# Side-chain replacements in a minibinder against a NUDIX hydrolase

The target is a NUDIX family hydrolase from the Terrabacteria group.

Target sequence: MEENMEIFKNKLIVHGLIIIDEKYIVIKRSAIKRGKPNVFPKYWDIPGGSVEDYETPVEALVREIKEEVGLDVNIKQIIHEDSNYDKSKNIMFTRLVYKCSLKETGCLPIIKLDPEEHTEYRLISSLEDLNTEKIVPFLADILLDKQ

Starting binder sequence: NARLRRIAAYLMRVAEKVGDPPRFRRAYFRWPAAGGGRSAALLVRFLERLRRAVGALPDDEDTKEDRQHLAELIDRFLRKFRRELRRQQ

Backbone model:
């Protein structure tokens, strides 16, 4: 069977691990997004998305965090990267995960979700706080790697 | 070391959601619960046994999502630690 003849592309994906008083913000992916089944439905994730044309990765992440959780953050260092080739789309996806902190400190953040994309949020100290609910694999890797 | 133990323990808890805990506990049996750190080679062997156990389960619709989730986690850690072992050679 012939494979997809699309032109090879590299795409950057950015995510932010927002740390508040040694806890992490996680958000739960919706089951249905804009009337269609979502990717990783009902999985725990962290804010992020694709880097668009003419954006830097930091610009994209600031935008995505504002859109998805309504927060203003400082972007710190990259804490994780991985790459994955999607043969069906002929795309090499590279994920950059940044450590983030809130610009405003001293009070609890007001988190605003778009329920079409994410249905719940939590502040967790470790994966134990999610019991064994589904979690996107890169995030499980990051959180189990941290002590 | 503590990281490797945390990964193995977490995967066992996820595996218990899939059903048939004795099958998965038999795969874990050779991963001693006590003692100091364990090597990446031992973790890879555990992950391989766990992956085979998942693949041997019936194609039951009721457990499909949980089986997929566990497989995704196992496959990620296998890729990670197989790469680590190759670097040590």
């Amino acid at each position: 069977m012939e494979e997809n003849m699309e032109i090879f592309k590299n795409k950057l994906i950015v995510h932010g691990l927002i740390i508040i008083d040694e806890k992490y913000i996680v958000i739960k992916r919706s089951a249905i997004k804009r009337g269609k089944p979502n990717v990783f439905p009902k999985y725990w994730d962290i804010p992020g998305g694709s880097v668009e044309d003419y954006e830097t990765p930091v610009e994209a992440l600031v935008r995505e965090i504002k859109e998805e959780v309504g927060l203003d953050v400082n972007i710190k260092q990259i804490i994780h990267e991985d790459s994955n080739y999607d043969k069906s789309k002929n795309i090499m996806f590279t994920r950059l995960v940044y450590k983030c902190s809130l610009k405003e400190t001293g009070c609890l953040p007001i988190i605003k979700l778009d329920p079409e994309e994410h249905t719940e949020y939590r502040l967790i100290s470790s994966l134990e706080d999610l019991n064994t609910e589904k979690i996107v694999p890169f995030l499980a890797d990051i959180l189990l790697d941290k002590q | 070391n503590a990281r490797l133990r945390r990964i193995a323990a977490y995967l066992m808890r996820v595996a218990e959601k899939v059903g048939d805990p004795p099958r998965f506990r038999r795969a874990y049996f050779r991963w001693p619960a006590a003692g100091g750190g364990r090597s990446a080679a031992l973790l890879v062997r555990f992950l391989e046994r766990l992956r085979r156990a998942v693949g041997a389960l019936p194609d039951d619709e009721d457990t499909k999502e949980d089986r997929q989730h566990l497989a995704e986690l196992i496959d990620r850690f296998l890729r990670k630690f197989r790469r680590e072992l190759r670097r040590q050679q």

None of these binders has been made or tested, so every structure and binding effect is a prediction.

## Trial 1: Y10F

Does the hydroxyl of Y10, in the binder's first helix, matter? Y10F leaves predicted binding about the same. Either ring rests against target L127 and L144, which suggests that this nonpolar patch has little use for the hydroxyl. The starting design remains the current lead.

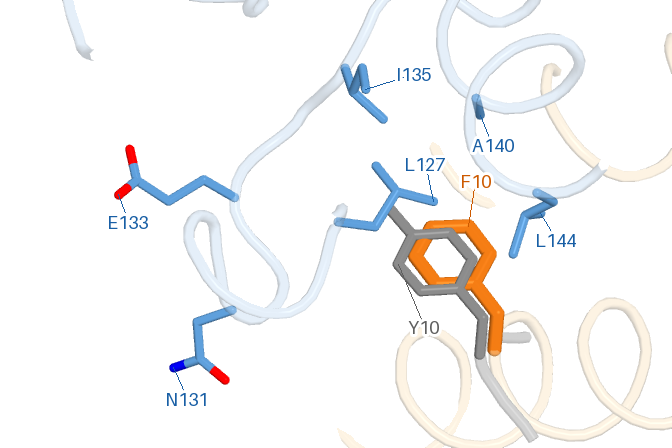
Y10F, with the old side chain in gray, the new one in orange, and target residues including L127, A140 and L144 in blue. Only one of the repeated predictions is pictured each time, with dashes for its possible hydrogen bonds; the text follows the consensus of the predictions, so the two can differ.

## Trial 2: H69E

What happens when binder H69, in helix 4, becomes glutamate? H69E is predicted to bind far more weakly and is dropped. Histidine lies against target Y43 and K134 and hydrogen bonds to the I135 backbone. The variant cannot be placed reliably on the target, so loss of that fit is only a likely explanation.

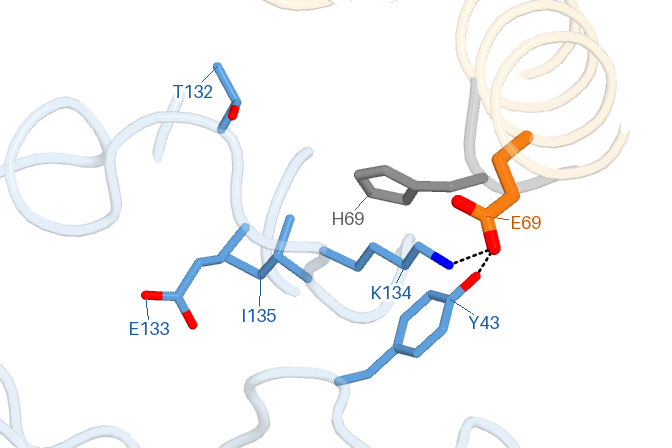
H69E beside target Y43, K134 and I135.

## Trial 3: F77V

Can valine stand in for binder F77 in helix 4? Predicted binding is much weaker with F77V, so phenylalanine stays. Its ring reaches target D141 and L144. Valine may be too short to fill that space, although the variant has no dependable bound structure to confirm it.

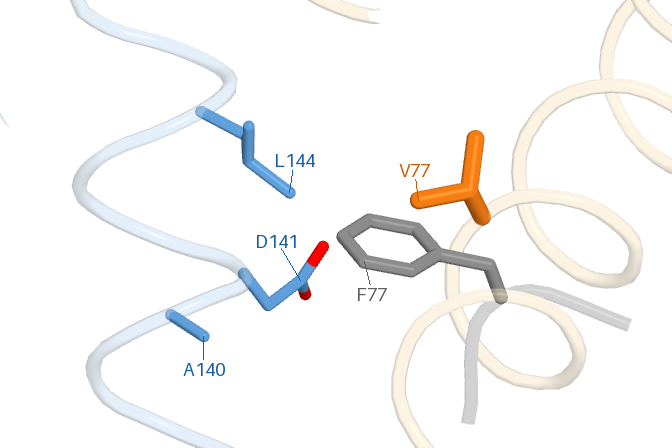
F77V with target A140, D141 and L144.

## Trial 4: H69N

How does neutral asparagine fare at binder position 69? H69N is also predicted to bind far more weakly, and its placement is uncertain. Glutamate's charge alone therefore cannot explain this position's sensitivity. Both replacements remove the ring that meets target Y43 and K134 while bonding to I135, a plausible common cause. H69 is retained.

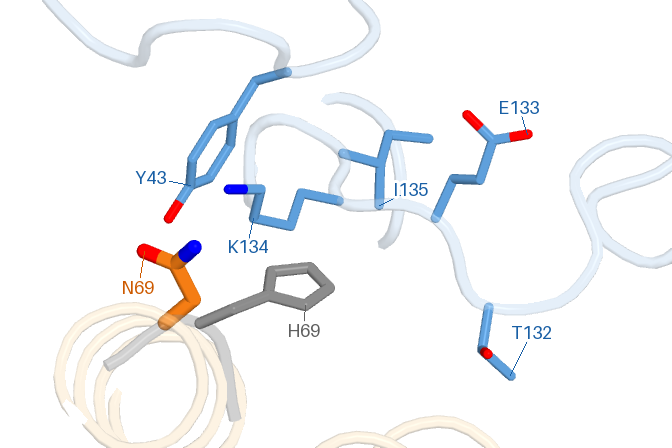
H69N superimposed on the earlier design's pose, near target Y43, K134 and I135.

## Trial 5: R3K

Does it matter which positive side chain occupies binder position 3, in helix 1? R3K is predicted to bind more tightly and becomes the current lead. Lysine keeps arginine's salt bridge to target D145 and also nestles against that residue. With charge unchanged, the gain probably comes from a closer fit.

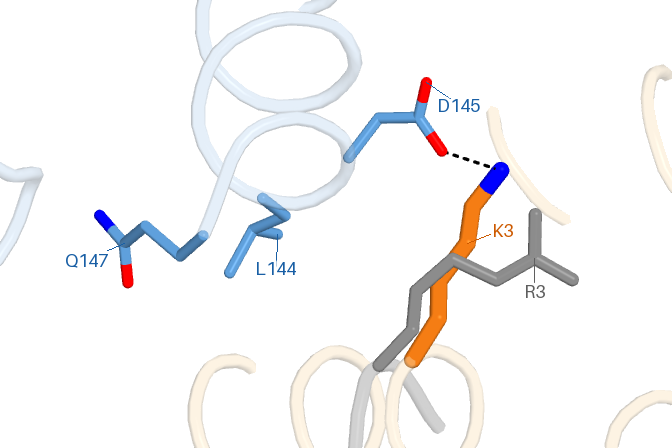
R3K alongside target L144, D145 and Q147.

## Trial 6: R76Y

What follows from replacing binder R76, in helix 4, with tyrosine? R76Y is predicted to bind far more tightly and is carried forward.

Arginine forms salt bridges with target D82 and D141, hydrogen bonds to H80, and lies against P137, F138 and D141. It also sits near the like charge of target R95. Tyrosine covers target D82, P137, F138 and D141 and hydrogen bonds to D141. A neutral ring plausibly suits the proline and phenylalanine surface while avoiding repulsion, enough to outweigh the lost salt bridges.

Other contacts shift too. Binder K3 gains a salt bridge and a backbone hydrogen bond with target D141, plus contact with L144. Binder I7 and F77 ease away from target L144, and binder R13 loses its salt bridge to target E128.

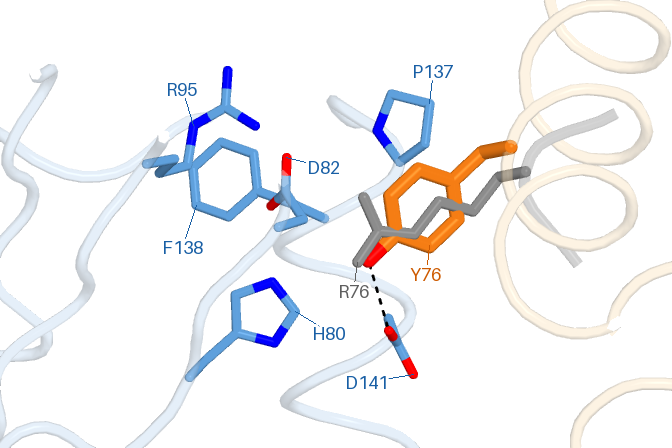
R76Y among target H80, D82, R95, P137, F138 and D141.

## Trial 7: F81Y

What does a hydroxyl do to binder F81, farther along helix 4? F81Y makes no appreciable difference to predicted binding and is not kept. Neither ring engages the target consistently, so the hydroxyl appears to have no partner there.

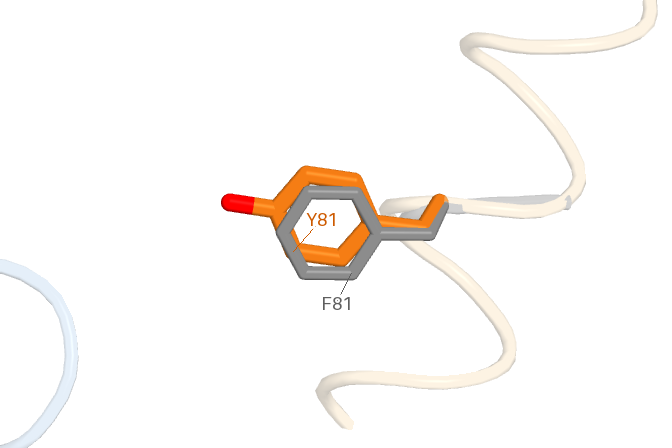
F81Y, with no target residue close enough to draw.

## Trial 8: Y76L

Can leucine do the job of binder Y76? Y76L is predicted to bind more weakly, and the current lead keeps tyrosine. Leucine still touches target P137 and D141, but gives up D82, F138 and the hydrogen bond to D141. Binder K3 also loses contact with target L144 and its bond to the D141 backbone, and binder R79 its hydrogen bond to target N84. Tyrosine's reach and polar tip seem to matter beyond its neutrality.

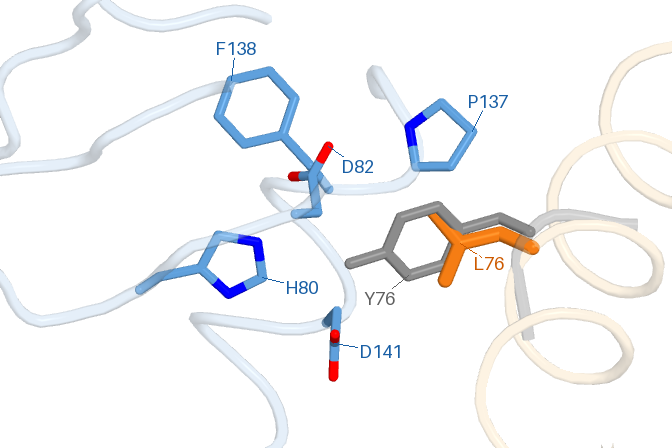
Y76L with target D82, P137, F138 and D141.

## Trial 9: R83Y

How does tyrosine serve in place of binder R83, late in helix 4? Predicted binding holds level with R83Y, which is set aside. Arginine only grazes target S83 and tyrosine finds no lasting contact, so little seems to be at stake.

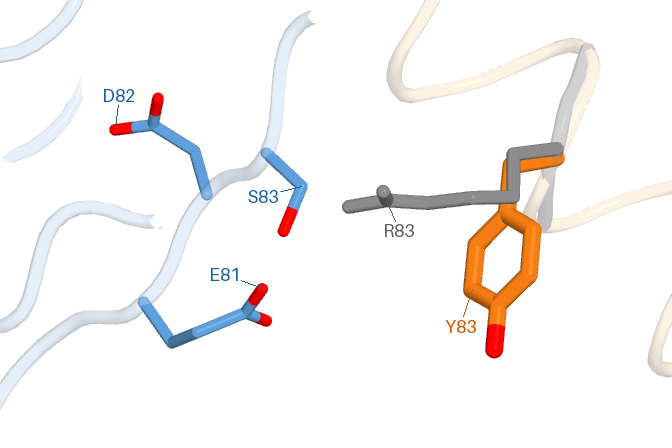
R83Y near target E81, D82 and S83.

## Trial 10: P32R

What if binder P32, in helix 2, becomes arginine? Tighter binding is predicted, and P32R joins the current lead. Neither residue has a persistent target contact, so local contacts do not explain the result. Elsewhere, binder R83 gains a salt bridge to target E81. Because proline tends to disrupt helices, its removal may settle the binder's fold, but that is conjecture.

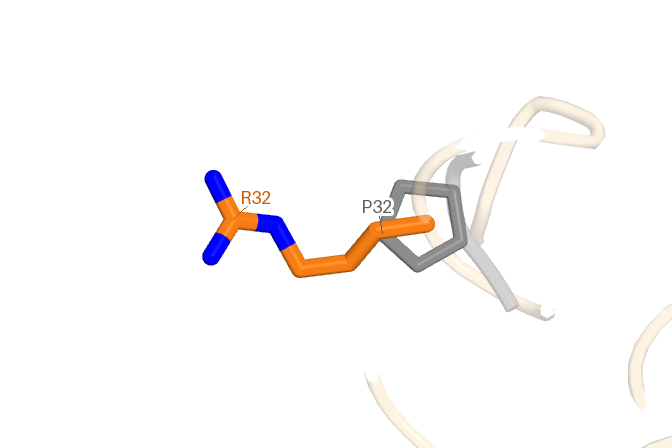
P32R, with no target residue within drawing range.

## Trial 11: E65T

Does binder E65, in helix 4, need its charge? E65T is predicted to bind about as tightly as the current lead and is not adopted. The salt bridge to target K134 dwindles to a glancing contact. Binder D66 now pairs with that lysine, perhaps compensating, while binder K17 brings a like charge near it.

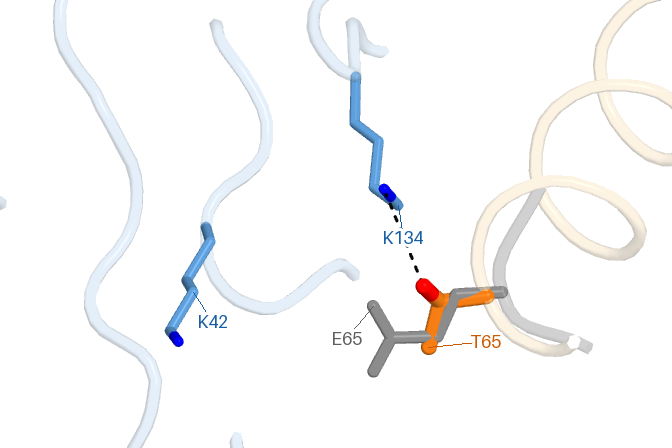
E65T beside target K42 and K134.

## Trial 12: I7T

What does polar threonine do in place of binder I7, in helix 1? I7T leaves predicted affinity essentially unchanged, so isoleucine stays. Isoleucine only brushes target L144, whereas threonine settles against it and binder F77 regains contact with it. Added contacts do not always tighten predicted binding.

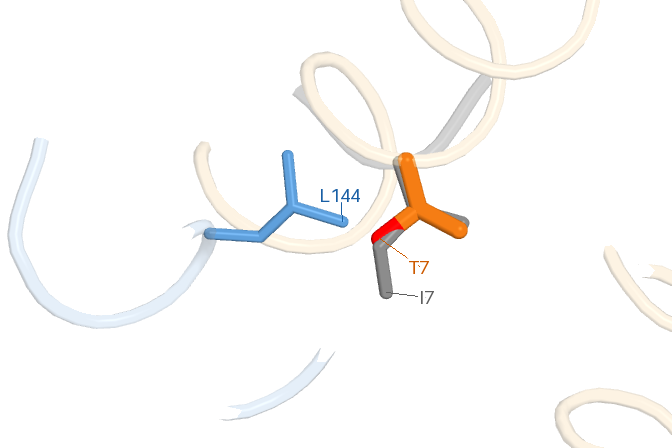
I7T next to target L144.

## Trial 13: R6I

How does nonpolar isoleucine compare with binder R6 in helix 1? The two are about even in predicted binding, and R6I is passed over. Arginine touches target L144 and K146 and hydrogen bonds to the L144 backbone. Isoleucine keeps only the packing against L144, and binder K3 loses its bond to the target D141 backbone. Those hydrogen bonds apparently add little, perhaps because water competes for them.

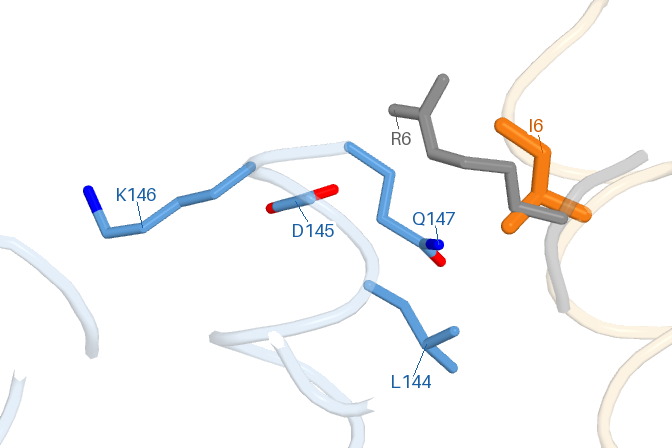
R6I with target L144, D145 and K146.

## Trial 14: K17S

What comes of shortening binder K17, in helix 1, to serine? Predicted binding scarcely moves with K17S, and the current lead stands. Lysine hydrogen bonds to the backbone of target T132, while serine makes no sustained contact, so that bond looks dispensable.

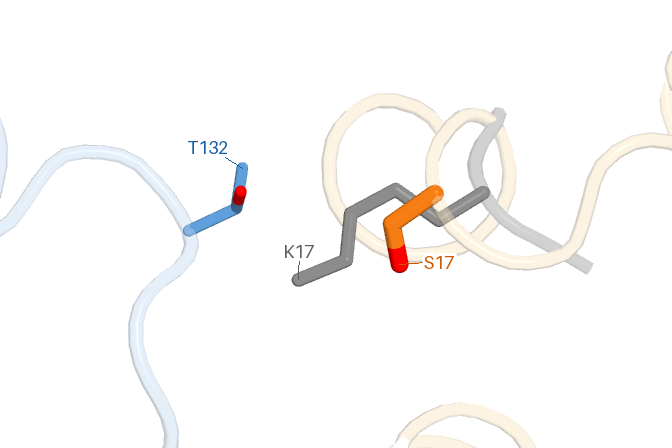
K17S near target T132.

## Trial 15: K3Y

Can an aromatic ring take over from binder K3? K3Y is predicted to bind about equally well, and lysine is kept. Tyrosine gives up the salt bridges to target D141 and D145, yet hydrogen bonds to D141 and lies along L144 and D145. Together with R3K, this suggests that fit matters more than charge here.

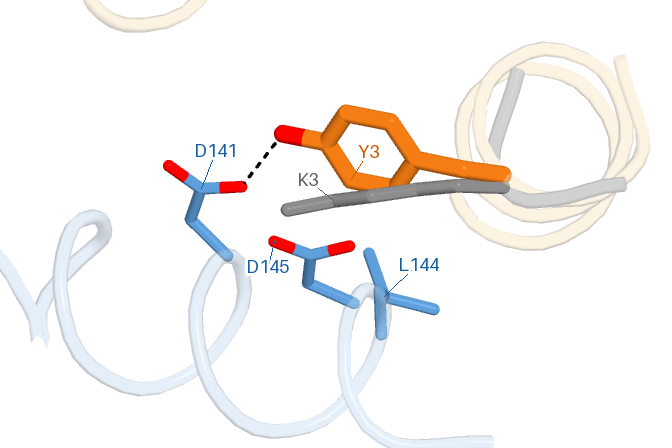
K3Y among target D141, L144 and D145.

## Trial 16: E72M

What happens when methionine replaces binder E72 in helix 4? E72M brings no clear change in predicted binding and is left behind. Both side chains lean on target F40 and Y43. Methionine loses the hydrogen bond to Y43 but reaches target P137, possibly an even trade.

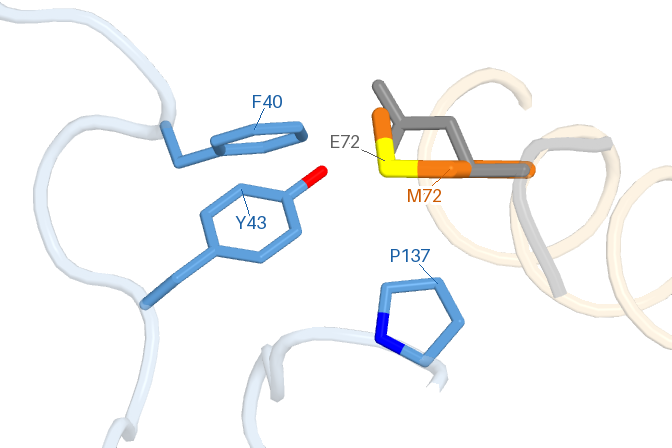
E72M alongside target F40, Y43 and P137.

## Trial 17: K17E

What does reversing the charge of binder K17 do? Predicted affinity is much the same for K17E, so the current lead is unchanged. Glutamate touches target T132 and hydrogen bonds to it, replacing lysine's bond to its backbone. With serine also tolerated, this position seems indifferent to charge.

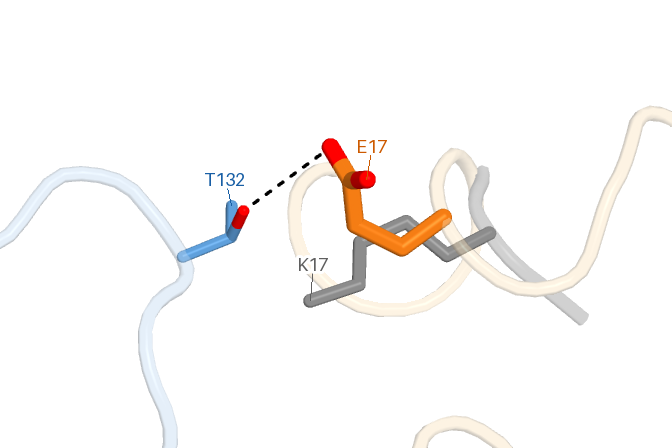
K17E beside target T132.

## Trial 18: R13T

Does binder R13, in helix 1, need its long side chain? R13T roughly matches the current lead in predicted binding and is not taken up. Either residue merely skims target T132, which may explain the tolerance. Elsewhere, binder V14 loses contact with T132 and binder E65 gains a salt bridge to target K42.

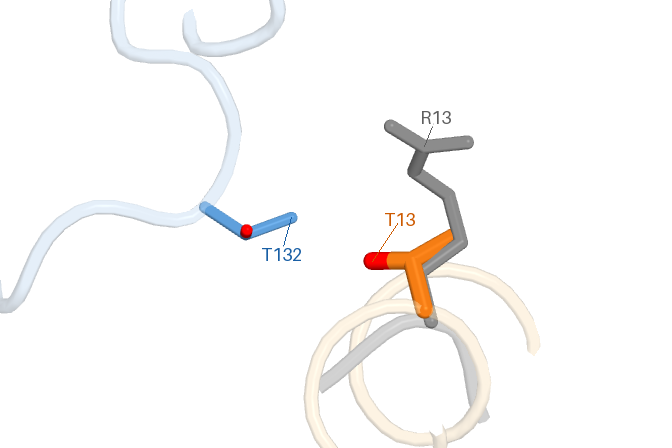
R13T with target T132.

## The final design: R3K+P32R+R76Y

The best design of the series carries R3K+P32R+R76Y and is predicted to bind far more tightly than the start, with a confidently modelled interface.

Final binder sequence: NAKLRRIAAYLMRVAEKVGDPPRFRRAYFRWRAAGGGRSAALLVRFLERLRRAVGALPDDEDTKEDRQHLAELIDYFLRKFRRELRRQQ

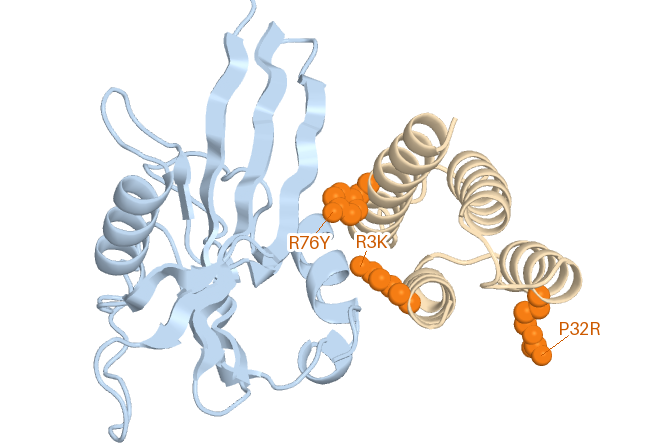
The whole final complex, with the target in pale blue, the binder in pale orange, and the side chains changed by R3K+P32R+R76Y as orange spheres.

## What does this target want from a binder?

The predictions favor an interface built around ring side chains on binder helix 4. Histidine at 69 meets target Y43, K134 and the I135 backbone. Tyrosine at 76 covers target P137 and F138 while hydrogen bonding to D141, and phenylalanine at 77 adds bulk against that same aspartate.

On binder helix 1, they favor lysine or tyrosine at 3, fitted against target D141, L144 and D145, and accept tyrosine or phenylalanine at 10, over target L127 and L144. Away from the interface, arginine is preferred to proline at binder position 32. Binder positions 6, 7, 13, 17, 65, 72, 81 and 83 tolerate the individual replacements tried.

The choices to avoid in the binder, by these predictions, are glutamate or asparagine at 69, valine at 77, leucine at 76, and arginine at 3 or 76, despite the salt bridges that arginine offers.